Designing a minibinder against Pseudomonas NhaP2

This site on NhaP2, a K(+)/H(+) antiporter from Pseudomonas, posed a mixed chemical problem. Hydrophobic side chains lay beside acidic and basic ones, flanked by loops rich in glycine and proline. A binder had to cover the nonpolar surface while accommodating nearby charges and backbone polar groups.

The target sequence, possibly one domain of the protein: MFSQAPQRGLDLRFFGDFVLEGDAQLGAVSALYGLKLEGIDPDMPLSRFITQKVGGAPVVGDQVEWNNTIWTVAVMDGNKIGKVGVRFPEGSRPGPGLFL

The starting 88-residue minibinder: SPFLSAIEKVLEALLAELERTMDPDDFKIYARIIRRNLQVVRGLAQANPSKAVVDVFRGYLRILHDNLVSFHGNTPALEELKRVLDSN

All structures and binding outcomes here are a computer model's predictions; none was measured.

The binder initially engaged the target through two helices. On helix 2, D26, I29 and Y30 met the target's R13, R32 and R36 formed salt bridges with its D17, and V40 and L44 lay against its L32. On helix 3, V53, V56 and F57 also covered the target's L32, while Y60 and I63 rested on the strand running from D17 to E21. Each variant changed the best design so far and was compared with it.

1. S70E made no appreciable difference to the modelled interface and was not kept. Serine on helix 3 had only grazed the target's Q7, and glutamate brushed Q7 and G9 just as lightly. The added negative charge found no partner, which suggested a peripheral position.

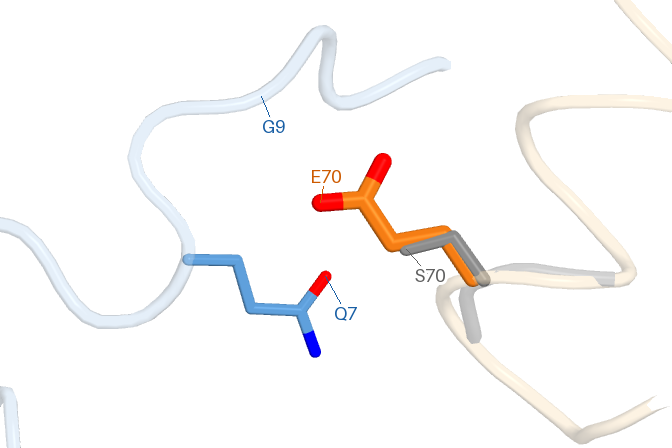
The binder's S70E change beside target Q7 and G9, with the old side chain gray, the new one orange and target residues blue. Throughout, dashed lines are the polar contacts of just the one model drawn; the text follows the consensus of the predictions, so the two can differ.

2. L64F and S70R together improved the modelled interface, and both were carried forward. On helix 3, phenylalanine settled against the target's L12, which leucine had scarcely reached, while arginine only skimmed the target's A5, P6, R8 and G9. Elsewhere, the binder's R32 no longer sat close to the like-charged target R87, though binder N37 and V40 lost packing against target F18 and Y33, respectively. Better coverage of a hydrophobic side chain was a plausible explanation, but neither change was tested alone.

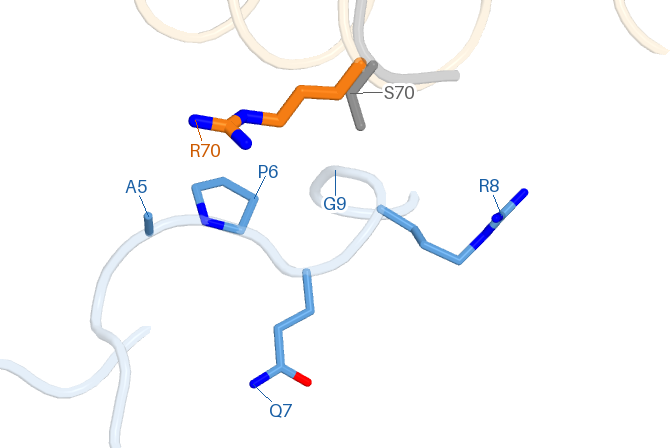
The binder's S70R change, with target A5, P6, Q7, R8 and G9.

3. R32F was expected to hurt binding greatly and was discarded. Arginine on helix 2 had paired with the target's D17, whereas phenylalanine made no lasting contact. The binder also lost the salt bridge from D26 to target R13, a hydrogen bond from R36 to the target S92 backbone, and the packing of L44 on target P96. A bulky ring may have suited this charged spot poorly and unsettled the helix's other contacts.

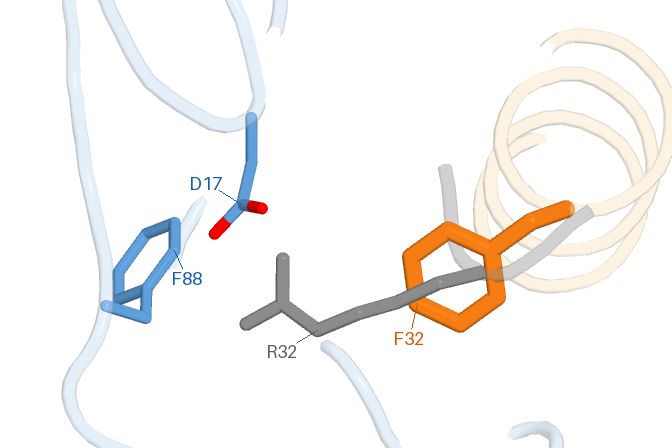
The binder's R32F change, with target D17 and F88.

4. With A47Y, the modelled interface was about as good as before, so alanine stayed. That alanine on helix 2 had been at the edge of contact with the target's F99. Tyrosine lay against the target's P96 and G97, and the binder's R32 gained a salt bridge to target E90. Aromatic rings often pack well on proline, but these extra contacts brought no evident benefit.

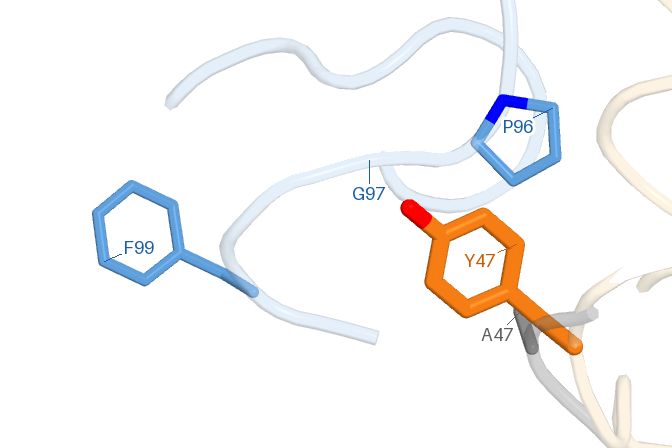
The binder's A47Y change, with target P96, G97 and F99.

5. F71I improved the modelled interface and joined the best design so far. Phenylalanine on helix 3 had touched the target's R13 in the starting design, but by this stage it had no consistent contact, and isoleucine made none either. The contacts did not explain the gain.

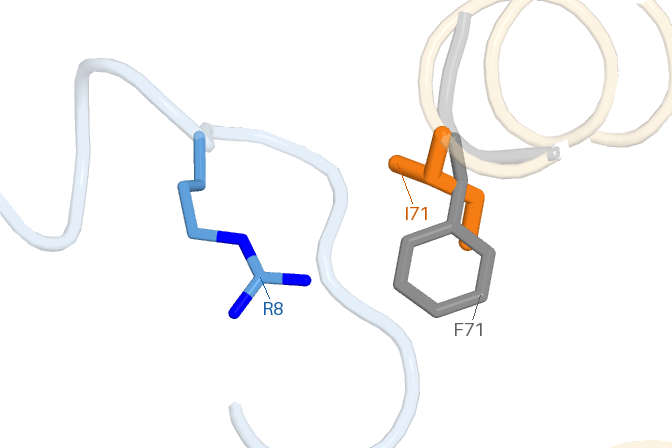
The binder's F71I change, with target R8.

6. When I63M was combined with R70Y, the modelled interface deteriorated sharply, and neither was retained. Methionine on helix 3 touched the same target residues as isoleucine: V19, L20, E21 and K83. Tyrosine reached the target's P6, where arginine had held no steady contact. The binder's R36 gained packing on target P94, while its Y60 lost packing on target L20. Flexible methionine may have fitted the strands less well than branched isoleucine, but these modest shifts did not account for so large a decline or show which change caused it.

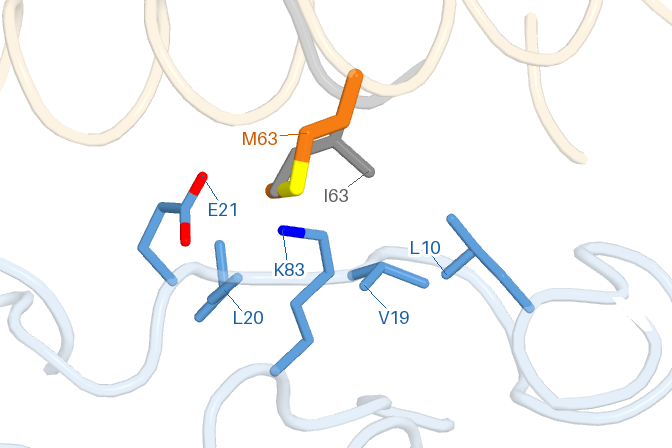
The binder's I63M change, with target L10, V19, L20, E21 and K83.

7. I33K and L44Y, both on helix 2, left predicted binding essentially unchanged and were set aside. Lysine kept isoleucine's packing on the target's L12 and added hydrogen bonds to the backbone of L12 and G16. Tyrosine kept leucine's contacts with the target's L32 and P96 and bonded to the backbone of A31 and L32. Other contacts came and went along the binder. The new hydrogen bonds may only have repaid the cost of taking polar groups out of water.

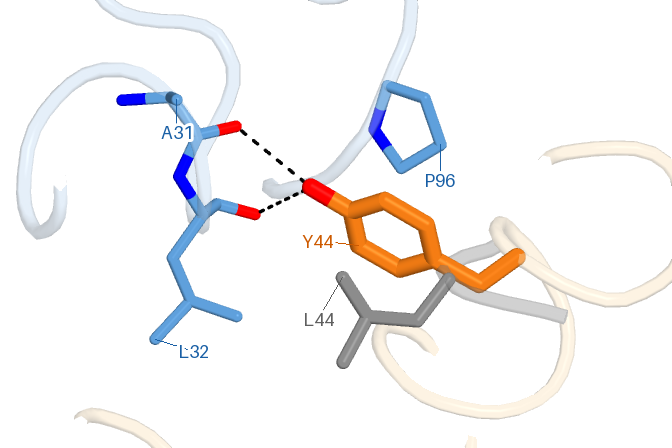
The binder's L44Y change, with target A31, L32 and P96.

8. I33Y caused a large deterioration in the modelled interface, and isoleucine was retained. Tyrosine still packed on the target's L12, and it added a hydrogen bond to that residue's backbone and a contact with target D17. However, three neighbors on binder helix 2 lost interactions: R32 its salt bridge to target D17, R36 its bond to the target S92 backbone, and Q39 its packing on target R93. Since flexible lysine had been tolerated here alongside L44Y, the rigid ring probably crowded the region around the target's D17.

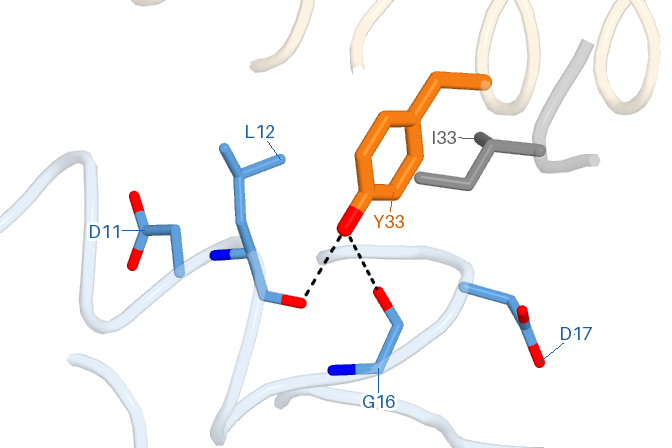
The binder's I33Y change, with target D11, L12, G16 and D17.

9. I29V was predicted neither to help nor to hurt, and it was not adopted. Valine on helix 2 packed against the target's R13 as isoleucine had, and the binder's R70 picked up a contact with target R8. A side chain one carbon smaller apparently sufficed here.

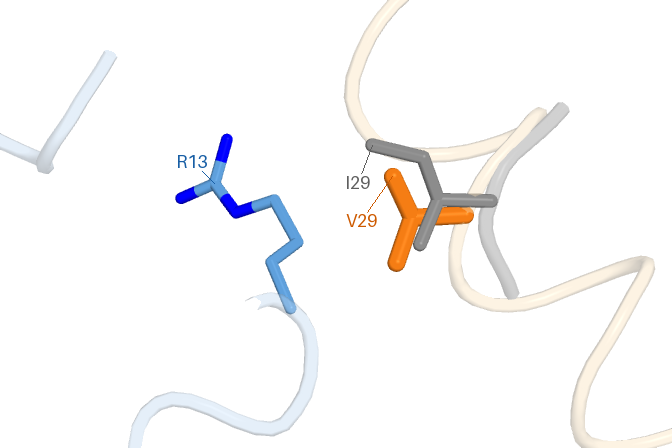
The binder's I29V change, with target R13.

10. F64M with N67D made the modelled interface deteriorate, so both changes on helix 3 were dropped. Methionine packed on the target's L12, which phenylalanine touched only lightly in the best design so far. Asparagine had packed on the target's L10 and bonded to its backbone. Aspartate kept those contacts and added backbone bonds to target D11 and L12, but it brought a negative charge close to that of D11. Repulsion may have outweighed the added contacts, although the loss of the aromatic ring could also have contributed.

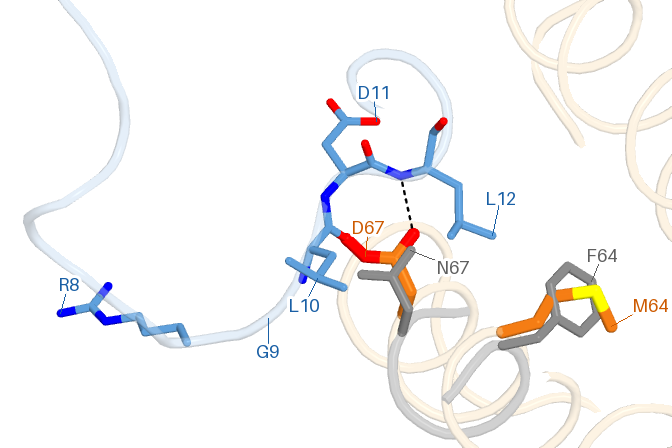
The binder's N67D and F64M changes, with target R8, G9, L10, D11 and L12.

11. Y60S was expected to help binding greatly and was carried forward. Tyrosine on helix 3 had rested on the target's F18 and L20, whereas serine formed a hydrogen bond to the backbone of target V19. On binder helix 2, R36 gained packing on target F18 and P94, and N37 regained it on F18. Removing the large ring probably let the binder seat more closely against the target strand.

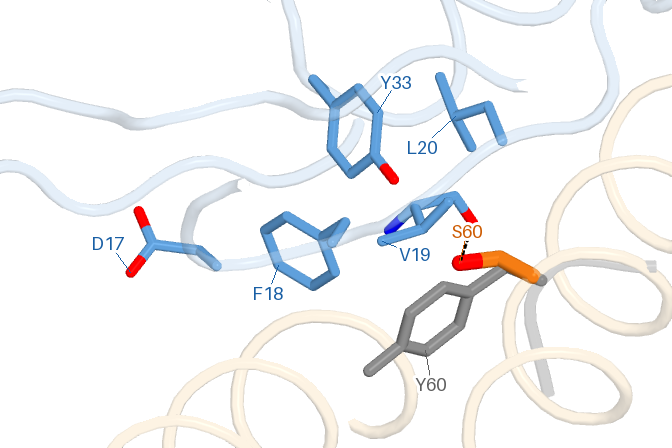
The binder's Y60S change, with target D17, F18, V19, L20 and Y33.

12. The modelled interface held level with L44A, and leucine remained. Alanine on helix 2 kept the contact with the target's P96 but no longer reached its L32, and the binder's R36 lost packing on target P94. The binder's V40, V53, V56 and F57 also covered target L32, which may explain why leucine was dispensable.

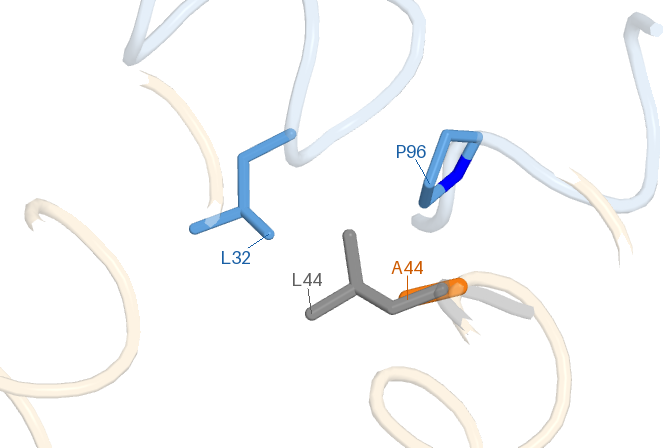
The binder's L44A change, with target L32 and P96.

13. S60V had little effect on predicted binding and did not displace serine. Valine gave up the hydrogen bond to the target's V19 backbone and packed on its F18 and L20 instead. The binder's Y30, I33 and F64 lost contact with target L12, while its N67 gained it. Because valine did about as well without that bond, the earlier gain seemed to come mainly from having a smaller side chain than tyrosine.

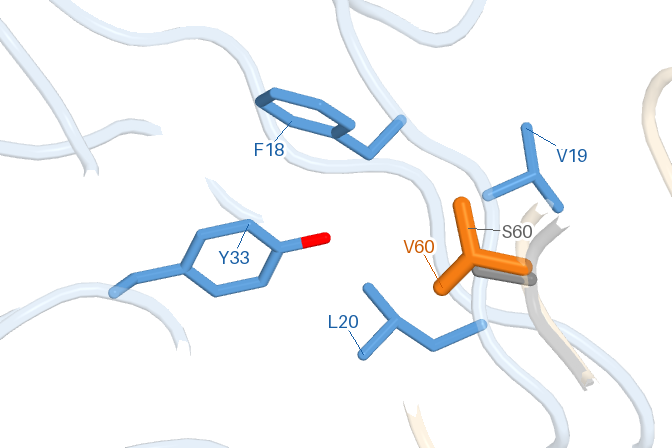
The binder's S60V change, with target F18, V19, L20 and Y33.

14. R70D left the modelled interface about where it was, and arginine was kept. Arginine had lain against the target's R8, while aspartate made no persistent contact despite its complementary charge. Together with S70E, this suggested that charge mattered little here. It also pointed toward L64F as the more useful change in the second variant, without proving it.

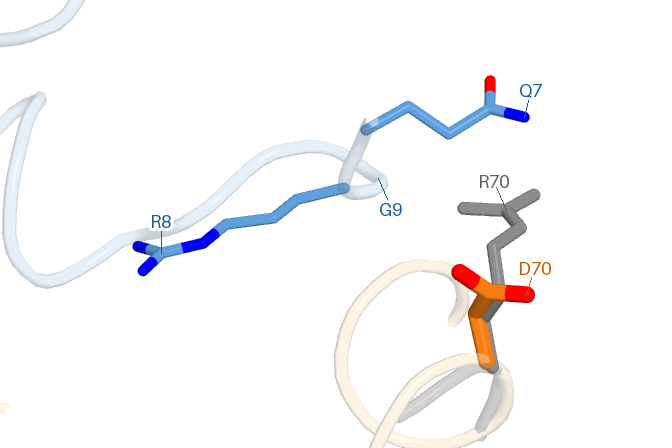
The binder's R70D change, with target Q7, R8 and G9.

15. R32V paired with S60N was predicted to bind about as well as the best design so far, and was not taken up. Valine on helix 2 barely reached the target's D17, losing both the salt bridge and an unfavorable approach to target R87. Asparagine on helix 3 kept the bond to the target's V19 backbone and added packing on its F18 and L20. Unless one change compensated for the other, the salt bridge was not essential, so R32F may have suffered more from its ring than from its missing charge.

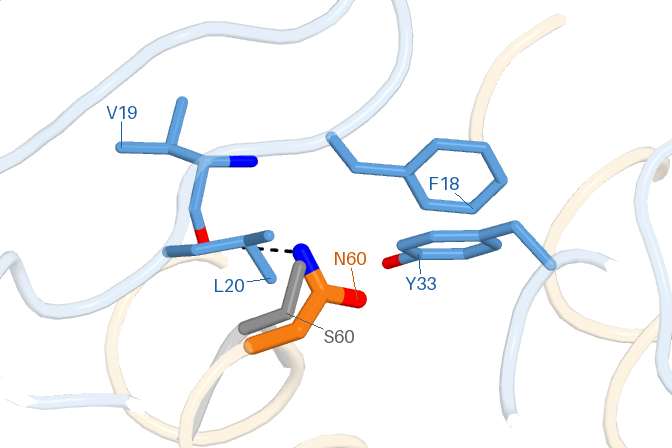
The binder's S60N change, with target F18, V19, L20 and Y33.

16. R36E and I71M together produced no clear shift in the modelled interface, and neither was kept. Arginine on helix 2 had formed a salt bridge with the target's D17, hydrogen bonded to its P89 and S92, and packed on its P94. Glutamate lost all of these and put a like charge beside target D17, though it still packed on D17 and F18. Methionine on helix 3 met the target's D11, whereas isoleucine had only grazed L10. The binder's Y30 and N67 also gained hydrogen bonds to target D11, as contacts with target L12 were lost. These gains may have offset the losses, but the contacts did not fully explain such tolerance.

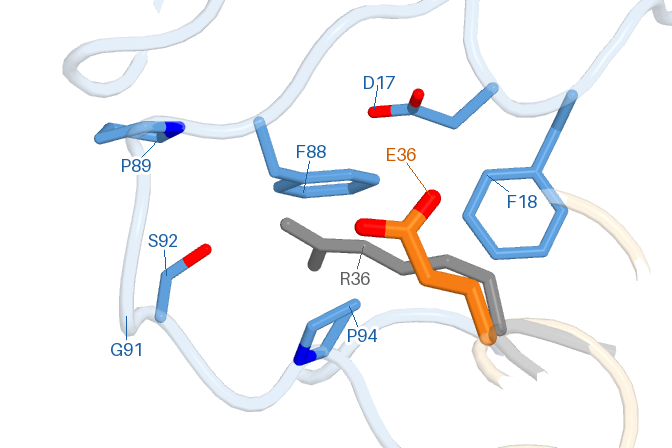
The binder's R36E change, with target D17, F18, F88, P89, G91, S92 and P94.

17. Q46M was neutral for predicted binding, so glutamine stayed. Glutamine on helix 2 had packed on the target's L98, while methionine only brushed its L100. Adding hydrophobic character beside the target's terminal tail offered no apparent advantage.

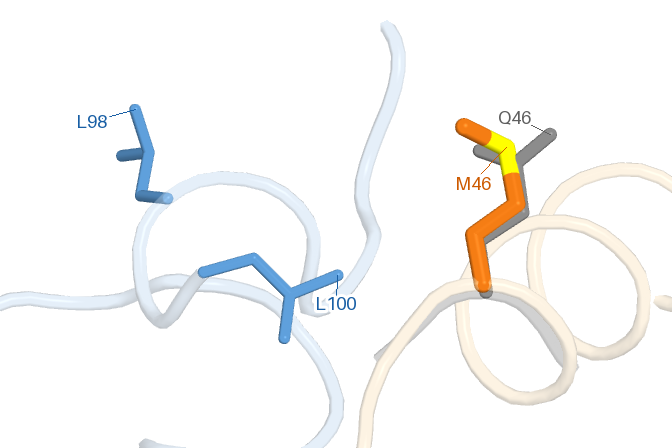
The binder's Q46M change, with target L98 and L100.

The best design overall was the eleventh variant, carrying Y60S, L64F, S70R and F71I. Its interface was confidently modelled, and it was predicted to bind far better than the starting design.

Its sequence: SPFLSAIEKVLEALLAELERTMDPDDFKIYARIIRRNLQVVRGLAQANPSKAVVDVFRGSLRIFHDNLVRIHGNTPALEELKRVLDSN

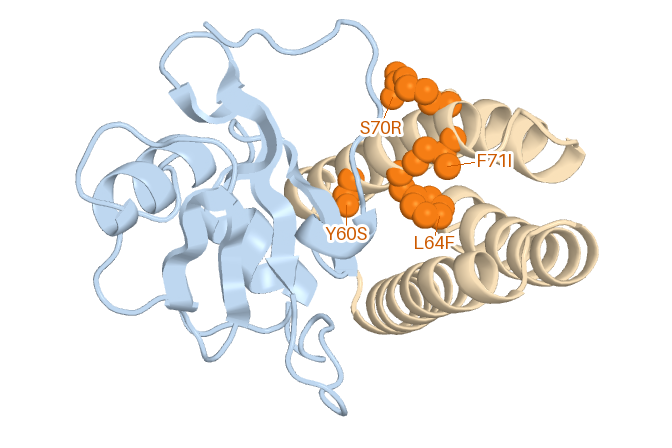
The whole final complex, with the target pale blue, the binder pale orange and the side chains that differ from the start as orange spheres.

The predictions favored a close, uncrowded fit over the target's hydrophobic residues. The clearest preference was at binder position 60, facing target F18 to L20, where serine, valine or asparagine suited better than tyrosine. Binder I33 and F64 covered target L12, I63 lay across the target strands, and N67 bonded to the target L10 backbone. Binder V40, V53, V56 and F57 formed a nonpolar patch over target L32, though they were never varied. Isoleucine was preferred to phenylalanine at binder position 71, for reasons the contacts did not reveal.

Binder R32 and R36 complemented target D17, yet each could be replaced within a paired change at no net predicted cost. Binder positions 29, 44, 46 and 47 tolerated the replacements tried, and position 70 accepted either charge. The predictions argued most strongly against aromatic rings at binder positions 32, 33 and 60, all near the target strand beginning at D17. They also disfavored I63M with R70Y and F64M with N67D, the latter possibly because it placed an acid beside target D11.